Designing a minibinder for a Bdellovibrionota 8-oxo-dGTP diphosphatase

The surface this binder covers is a stretch of strands bearing hydrophobic side chains, bordered by helices, loops and the tail of the target chain. The target is an 8-oxo-dGTP diphosphatase from Bdellovibrionota, possibly one domain of it. The binder has 64 residues in three helices. All structures and binding effects here are computed, not measured.

Target sequence: MSVKFVSVVIPLKKQDLSWKAWVQLRREDGPLDGQYEFPGGKIESGETSFQAAARELKEEVAVEYAEEQFSLFQITRHDYSDRKVCLHFHLLEVKDEQSGWSRGQWCDLGDIPKHMLEANRPIVEKLKDYLEQEPNLGEWK

Starting binder: VSRKEARKVYNRLLFEGFEGNPEAIELLRKLKEEASSDDASPELKVFVEAFAQLFSWLKEEKEQ

The two are predicted to dock like this:
């Protein structure tokens, strides 16, 4: 049984003393229609999770950031009958004003829509606690 | 241990799995020591938690 690796990005910006996260509204012909999600996708062969984070953000959101600007926040595992999936959640602090940022919206972390993918809600709660510690995002030591 | 070095070894674990990755074992040990310091950054601490979890999951998967 193989493990499939997925890279997910939570873009963050601090605005008016509060944190906002970038979310995208999912549109599909199916049960996940109308739910919010973070950008992301499968980690490709020969690619690090950080490289995948940058690539997926460029592909889905039309903005470019270097892989060094992402930090690993948490991983989760989901067991299905035919595979195991490991999600890698990365943070990106956005301090610039790029003109991309398409197919989504900035939401206050306190007001993340209740129709967000259920698996992501515990991550959002942990993220809120983490940011209350006032970390310097991107500071390793 | 630098962020670049830590990320490099972490990503090797993704590609090569648990076996044949003695560098990942030793690096995780060093990172756990560094993360236990009062001066350790929040980023370092969460990275070590994720690294340890990945390592544990890959070990568990191999034993099944």
């Amino acid at each position: 049984m193989s493990v499939k690796f997925v890279s997910v990005v939570i873009p963050l910006k601090k605005q008016d003393l509060s944190w906002k996260a970038w979310v995208q509204l999912r549109r599909e012909d199916g049960p996940l229609d109308g739910q919010y999600e973070f950008p992301g996708g499968k980690i490709e062969s020969g690619e690090t999770s950080f490289q995948a984070a940058a690539r997926e953000l460029k592909e889905e959101v039309a903005v470019e950031y270097a892989e060094e600007q992402f930090s690993l926040f948490q991983i989760t595992r989901h067991d299905y009958s035919d595979r195991k999936v490991c999600l890698h959640f990365h943070l990106l602090e956005v301090k610039d004003e790029q003109s991309g940022w398409s197919r989504g919206q900035w939401c206050d972390l306190g007001d993340i829509p209740k129709h967000m993918l259920e698996a992501n809600r515990p991550i959002v709660e942990k993220l809120k606690d983490y940011l209350e510690q006032e970390p310097n995002l991107g500071e390793w030591k | 241990v630098s962020r670049k070095e830590a990320r490099k070894v972490y990503n090797r674990l993704l590609f090569e799995g648990f076996e044949g990755n003695p560098e990942a074992i030793e690096l995780l040990r060093k990172l756990k020591e560094e993360a236990s310091s009062d001066d350790a950054s929040p980023e370092l601490k969460v990275f070590v938690e994720a690294f340890a979890q990945l390592f544990s999951w890959l070990k568990e998967e191999k034993e099944q």

Each round makes one or more replacements in the template, the best design so far, and compares the variant with it.

Round 1. Is the Phe47Leu variant a stronger binder than the template? Prediction: no, much weaker. Binder Phe47, in helix 3, rests against target Leu72 and Trp140. Leucine reaches both, but binder Val1 and Ser41 lose hydrogen bonds to the backbone of the target's tail. The broad aromatic ring probably supports that tail better than a smaller side chain can.

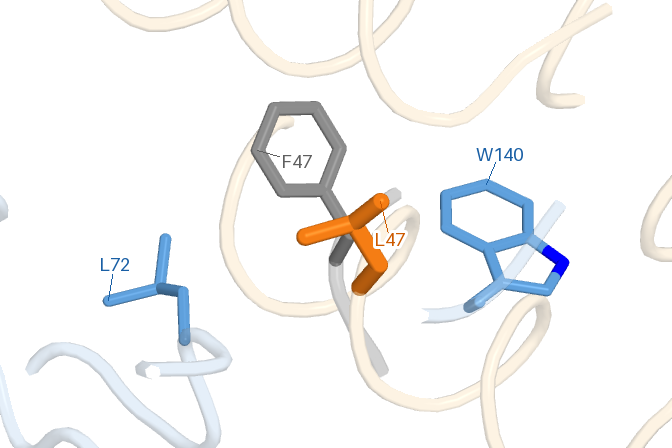
Phe47Leu beside target Leu72 and Trp140, with the old side chain gray, the new one orange and target residues blue. Throughout, dashed lines are the polar contacts of just the one model drawn; the text follows the consensus of the predictions, so the two can differ.

Round 2. What does Arg7Leu do to complex formation with the target? Prediction: complex formation is disfavored. In helix 1, binder Arg7 lies against target Phe50 and hydrogen-bonds to the backbone of target Glu67 and Phe70. Leucine keeps the Phe50 contact but has no polar tip, and the lost bonds are the likely cost.

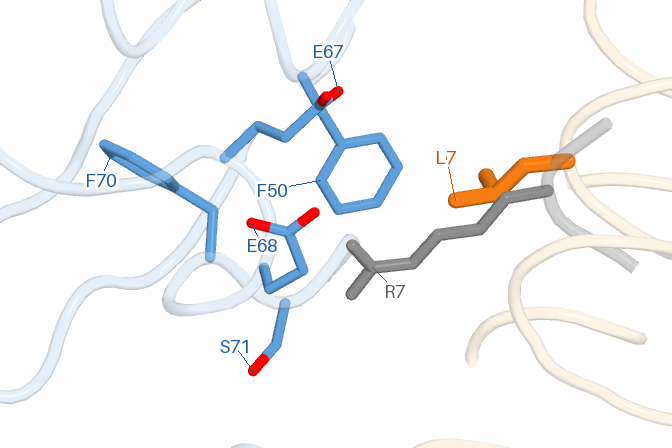
Arg7Leu with target Phe50, Glu67, Glu68, Phe70 and Ser71.

Round 3. Should we expect Pro42Lys/Leu44Val to leave binding intact, or change it? Prediction: change it, much for the worse. Both positions lie early in helix 3. Binder Pro42 touches target Tyr130 and Pro135, whereas lysine touches Tyr130 and Trp140. Binder Leu44 also meets target Trp140, but the shorter valine makes no lasting contact. Either replacement, or both, could be responsible.

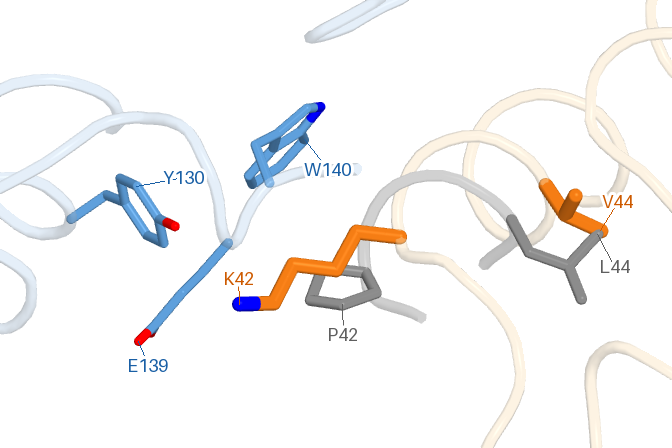
Pro42Lys/Leu44Val near target Tyr130, Glu139 and Trp140, with the old binder laid onto the new pose.

Round 4. What is the effect of Phe47Ile on binding? Prediction: negative, and strongly so. The variant cannot be placed on the target with confidence, so its contacts are unknown. Like leucine, isoleucine is hydrophobic but lacks the ring, suggesting that hydrophobicity alone is not enough beside target Leu72 and Trp140.

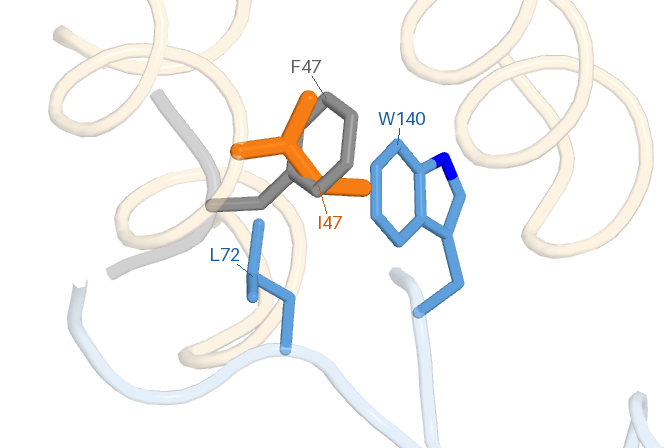
Phe47Ile near target Leu72 and Trp140, with the variant laid onto the earlier design's pose.

Round 5. Would you expect Ser56Glu to loosen the binder's hold? Prediction: no, it tightens it. Neither side chain at this helix 3 position makes steady contact with the target. Next door, binder Trp57 trades target Ile75 and Thr76 for Val3 and Lys84. Glutamate generally suits a helix better than serine, but the contacts offer no direct explanation. Ser56Glu joins the template.

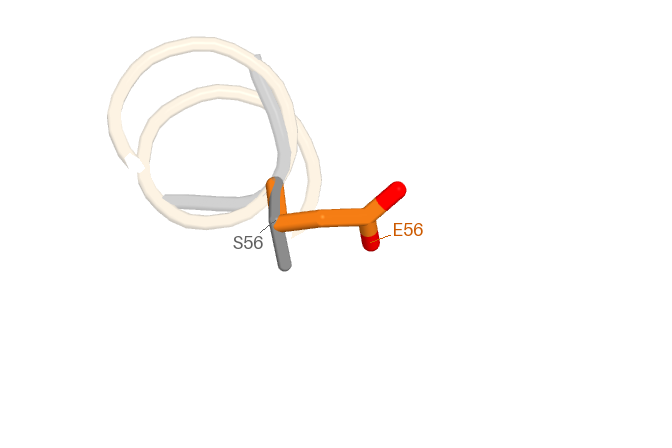
Ser56Glu, with no target residue close enough to be drawn.

Round 6. Is Val46Ala likely to strengthen binding? Prediction: no, it is probably neutral. Binder Val46, in helix 3, touches target Phe73 and Tyr130, and alanine keeps only Phe73. Meanwhile binder Ala50 gains contact with target Ile75. Valine's extra bulk appears dispensable, but with no gain the template keeps it.

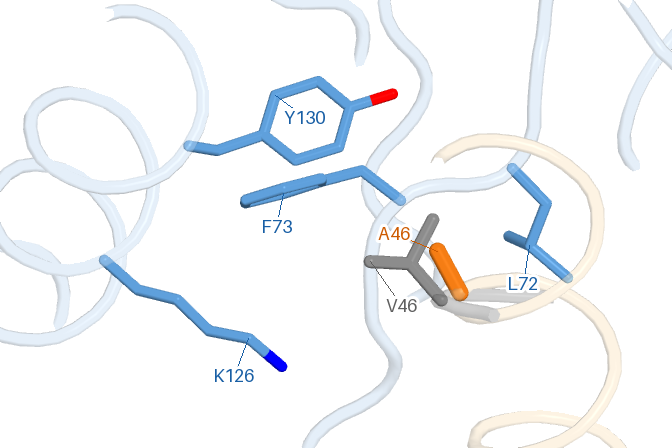
Val46Ala with target Leu72, Phe73, Lys126 and Tyr130.

Round 7. Is the Tyr10Arg variant a stronger binder than the template? Prediction: no, far weaker. Binder Tyr10, in helix 1, sits against target Leu72 and His88 and hydrogen-bonds to the histidine. Arginine leaves both, instead touching target Phe50 and bonding to the Lys141 backbone. Binder Val1 and Ala6 also lose target Trp140. A flexible, charged side chain seems a poor substitute for a ring in this largely hydrophobic spot.

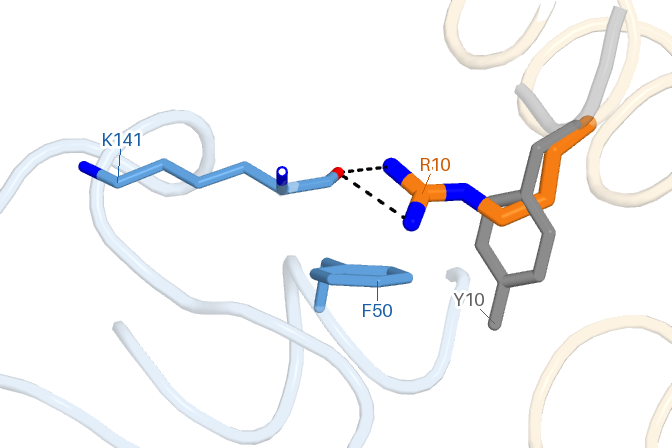
Tyr10Arg with target Phe50 and Lys141, the old binder laid onto the new pose.

Round 8. What does Glu34Tyr do to complex formation? Prediction: it leaves it essentially unaffected. Binder Glu34, in helix 2, forms a salt bridge with target Lys141, and tyrosine lies against that lysine instead. Either the charge pair contributes little or the new packing makes up for it. Glu34 stays.

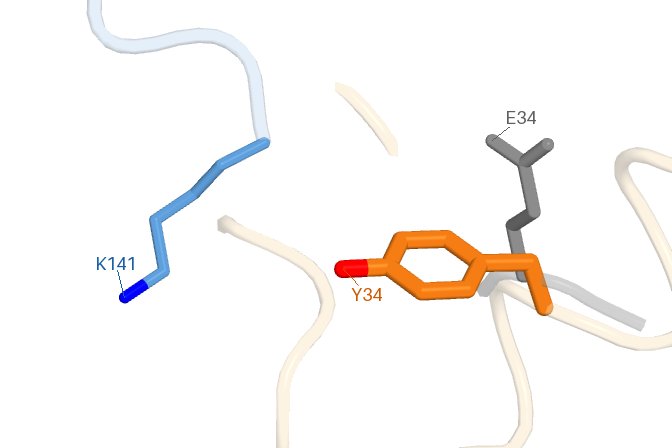
Glu34Tyr beside target Lys141.

Round 9. Should we expect Arg3Tyr/Leu31Phe/Leu44His/Gln53Met to leave binding intact, or change it? Prediction: change it, greatly for the worse. No reliable pose emerges. In the template, binder Arg3 in helix 1 bonds to the backbone of target Glu68 and Phe70. Binder Arg3 and Leu44 rest on target Trp140, binder Leu31 grazes it, and binder Gln53 meets target Ile75. Extra rings might crowd the tryptophan, but no single replacement can be blamed.

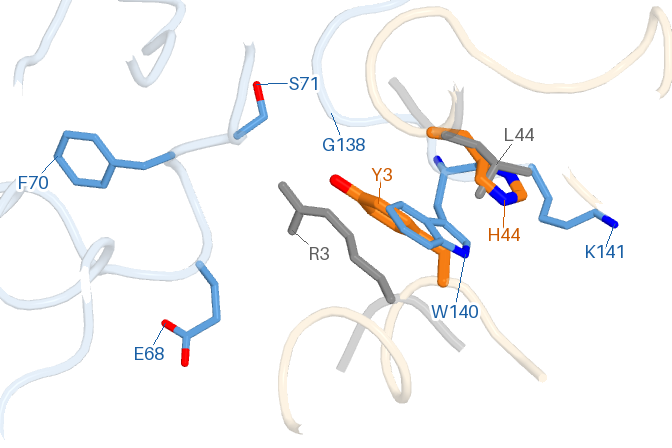
Arg3Tyr and Leu44His near target Glu68, Phe70, Trp140 and Lys141, with the variant laid onto the earlier design's pose.

Round 10. What is the effect of Leu44Lys on binding? Prediction: positive. Like leucine, the binder's new lysine lies against target Trp140, but it also touches target Lys141 and hydrogen-bonds to its backbone. A long hydrocarbon stem with a polar tip plausibly suits this spot at the end of the target chain. Leu44Lys is carried forward.

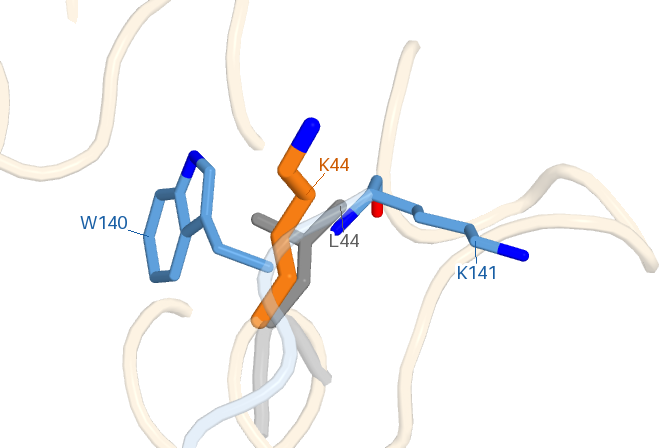
Leu44Lys with target Trp140 and Lys141.

Round 11. Would you expect Phe15Leu/Pro42Leu/Trp57Phe/Glu61Leu to loosen the binder's hold? Prediction: no, it tightens it. Late in helix 3, binder Phe57 keeps tryptophan's contacts with target Arg77 and Cys86 and adds Val3, Phe5 and Lys84. Binder Leu61 stays on target Val3, without glutamate's salt bridge to Lys84. Binder Leu42 keeps target Tyr130 and swaps Pro135 for Gln133, while binder Leu15, in helix 1, keeps target Gly46 and Glu47 but loses Thr48. Better hydrophobic packing on the strands may explain the gain, though the credit belongs to the set. All four enter the template.

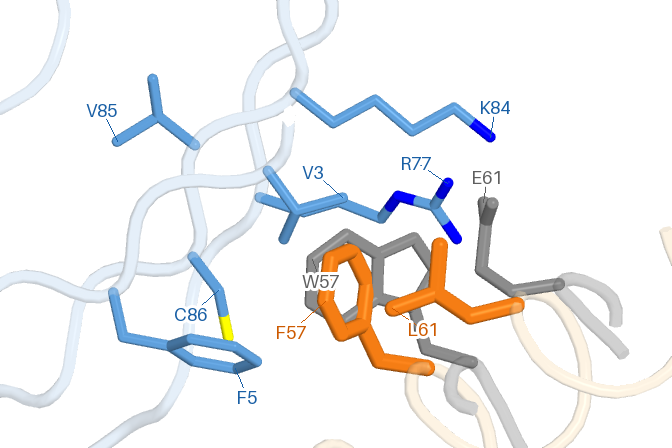
Trp57Phe and Glu61Leu against target Val3, Phe5, Arg77, Lys84 and Cys86.

Round 12. Is Asn11Gln likely to strengthen binding? Prediction: no, it probably weakens it. Binder Asn11, in helix 1, touches target Thr48. The longer glutamine keeps that contact, reaches target Phe50 and hydrogen-bonds to target Ser49, while binder Leu15 loses target Glu47. The mostly added contacts do not explain the decline, and Asn11 stays.

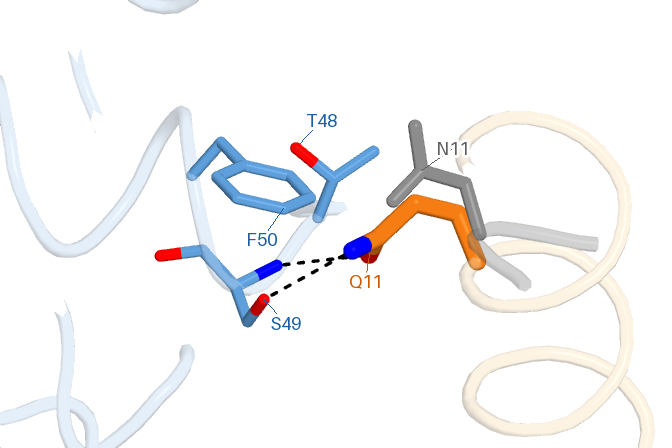
Asn11Gln with target Thr48, Ser49 and Phe50.

Round 13. Is the Gln53Glu/Leu58Phe variant a stronger binder than the template? Prediction: no, about equivalent. In helix 3, binder Glu53 still touches target Ile75, but exchanges glutamine's hydrogen bond to the Ile75 backbone for a salt bridge with target Arg77. Binder Phe58 meets target Phe5, as leucine does. Neither replacement is kept.

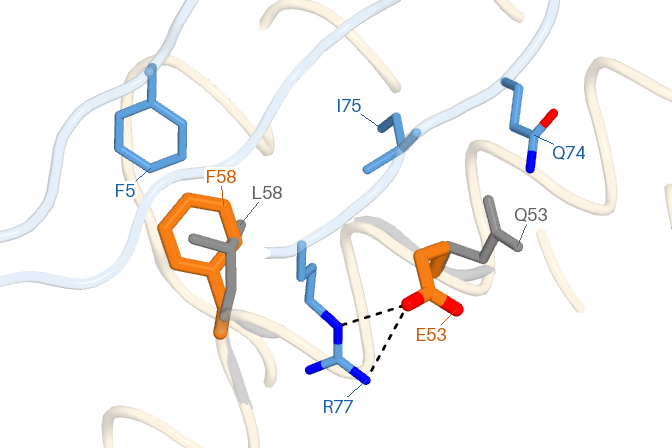
Gln53Glu/Leu58Phe with target Phe5, Gln74, Ile75 and Arg77.

Round 14. What does Ala6Lys/Arg7Trp/Leu14Arg/Glu49Leu do to complex formation? Prediction: complex formation is strongly disfavored. The variant has no trustworthy pose. In the template, binder Ala6 touches target Trp140, and binder Leu14 touches target Phe5, Ser49 and His88. Both receive long, charged side chains. The set also removes the side chains behind binder Arg7's hydrogen bonds and binder Glu49's salt bridge to target Lys126. Any of these changes could contribute.

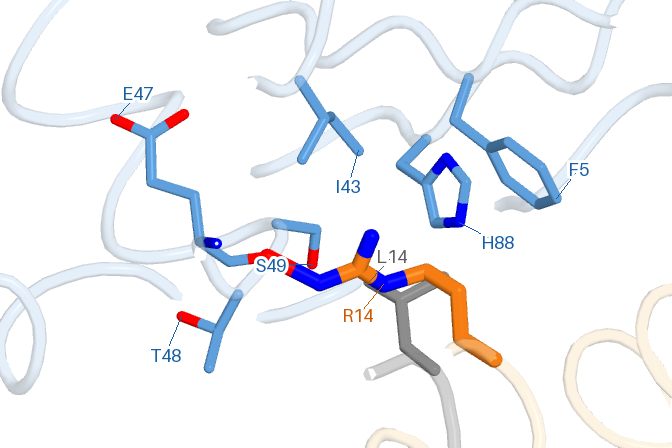
Leu14Arg with target Phe5, Ile43, Ser49 and His88.

Round 15. Should we expect Arg3Lys/Asn11Asp/Ala50Leu/Gln64Glu to leave binding intact, or change it? Prediction: change it, for the worse. Binder Lys3 stays on target Trp140 but bonds to the backbone of target Gly138 instead of Glu68 and Phe70. Binder Asp11 keeps target Thr48, and binder Glu64, at the chain's end, gains a salt bridge with target Lys84. Binder Leu50 adds target Phe73, while nearby binder Phe47 loses target Leu72. Crowding at position 50 or the loss of arginine's bonds may be the cost, but neither is isolated.

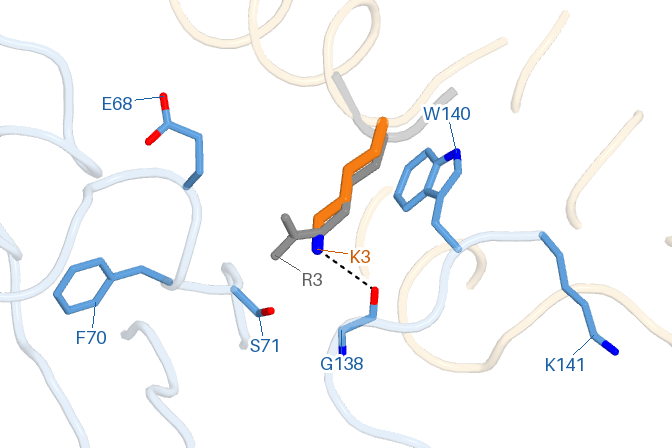
Arg3Lys with target Glu68, Phe70, Gly138 and Trp140.

Round 16. What is the effect of Phe47Val on binding? Prediction: negative. Valine still touches target Leu72 and Trp140, but binder Arg3 loses its bonds to target Glu68 and Phe70, and binder Glu43 leaves target Ser71. The drop is smaller than with leucine or isoleucine, although the template now differs. All three results suggest that this position needs the ring's size and shape.

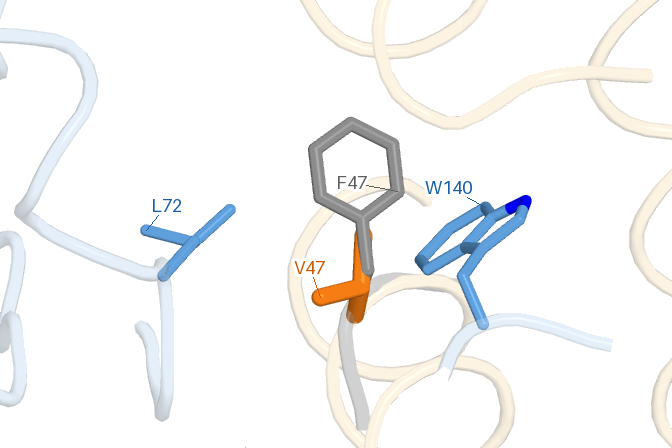
Phe47Val beside target Leu72 and Trp140.

Round 17. Would you expect Gln53Glu alone to loosen the binder's hold? Prediction: no, the hold is about unchanged. Binder Glu53 again gives up the hydrogen bond to target Ile75 and pairs with target Arg77, apparently an even trade. This implies that Leu58Phe also does little in round 13. Gln53 stays.

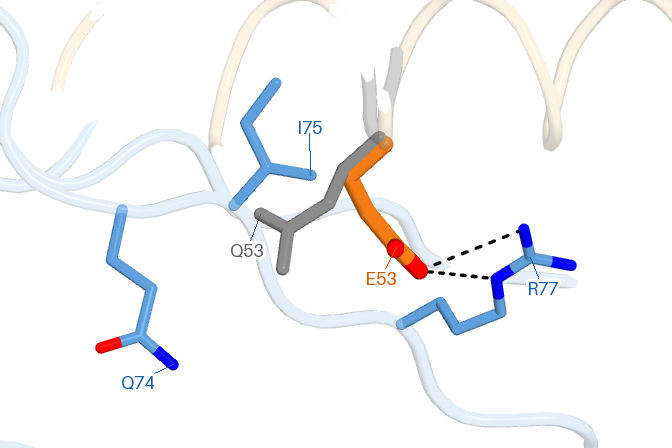
Gln53Glu with target Gln74, Ile75 and Arg77.

Round 18. Is Tyr10Phe/Ser41Pro likely to strengthen binding? Prediction: yes, likely. Binder Phe10 gives up tyrosine's hydrogen bond to target His88, but packs against that histidine and Ile75 as well as Phe50 and Leu72. In the loop before helix 3, binder Pro41 settles on target Trp140, which serine only brushes. A snugger ring, a stiffer loop or both may help. Both replacements are kept.

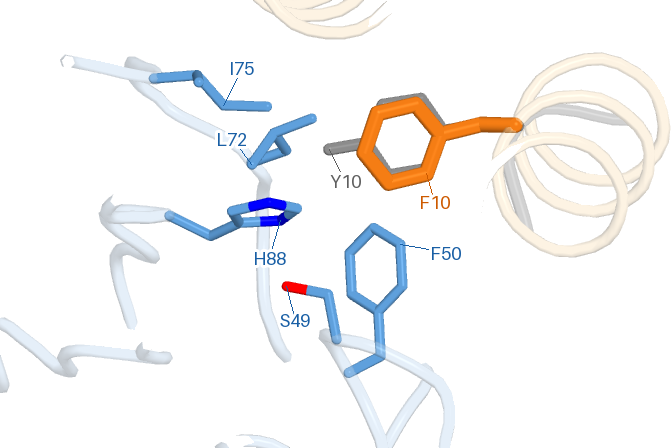
Tyr10Phe with target Ser49, Phe50, Leu72, Ile75 and His88.

The best design overall is the round 18 variant, carrying Tyr10Phe/Phe15Leu/Ser41Pro/Pro42Leu/Leu44Lys/Ser56Glu/Trp57Phe/Glu61Leu. It is predicted to bind far better than the starting design, and its interface is modelled with confidence.

Final binder: VSRKEARKVFNRLLLEGFEGNPEAIELLRKLKEEASSDDAPLEKKVFVEAFAQLFEFLKELKEQ

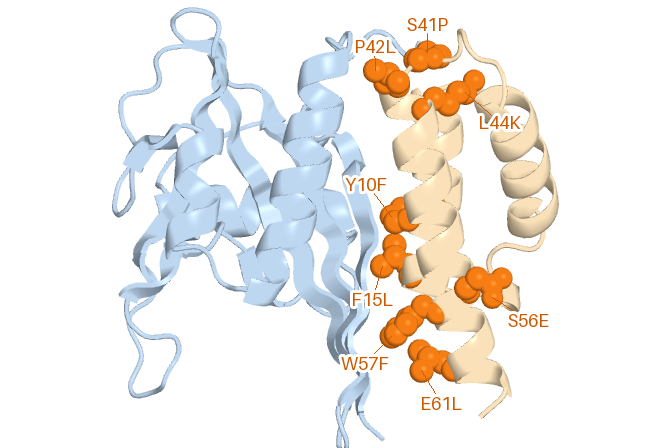
The whole final complex, with the target pale blue, the binder pale orange and side chains that differ from the start as orange spheres.

What does this target want from a binder? The predictions favor aromatic rings at the center: binder Phe47 against target Leu72 and Trp140, and binder Phe10 against target Phe50, Leu72, Ile75 and His88. They favor arginine at binder position 7, where it bonds to the target backbone. Binder Arg3 makes similar bonds, though it is never replaced alone.

Around target Trp140, the predictions favor lysine at binder position 44, with Pro41 helpful as part of a pair. Binder Phe57 and Leu61 cover the strands near target Val3, but their support comes only from a set that includes Leu15 and Leu42. Glutamate is favored at binder position 56 without touching the target, while positions 34, 46, 53 and 58 tolerate the replacements tried.

The predictions argue against aliphatic side chains at binder position 47, arginine at 10, leucine at 7 and glutamine at 11. They also caution against choosing a replacement just because it adds a salt bridge or hydrogen bond, since such additions often bring no computed gain here.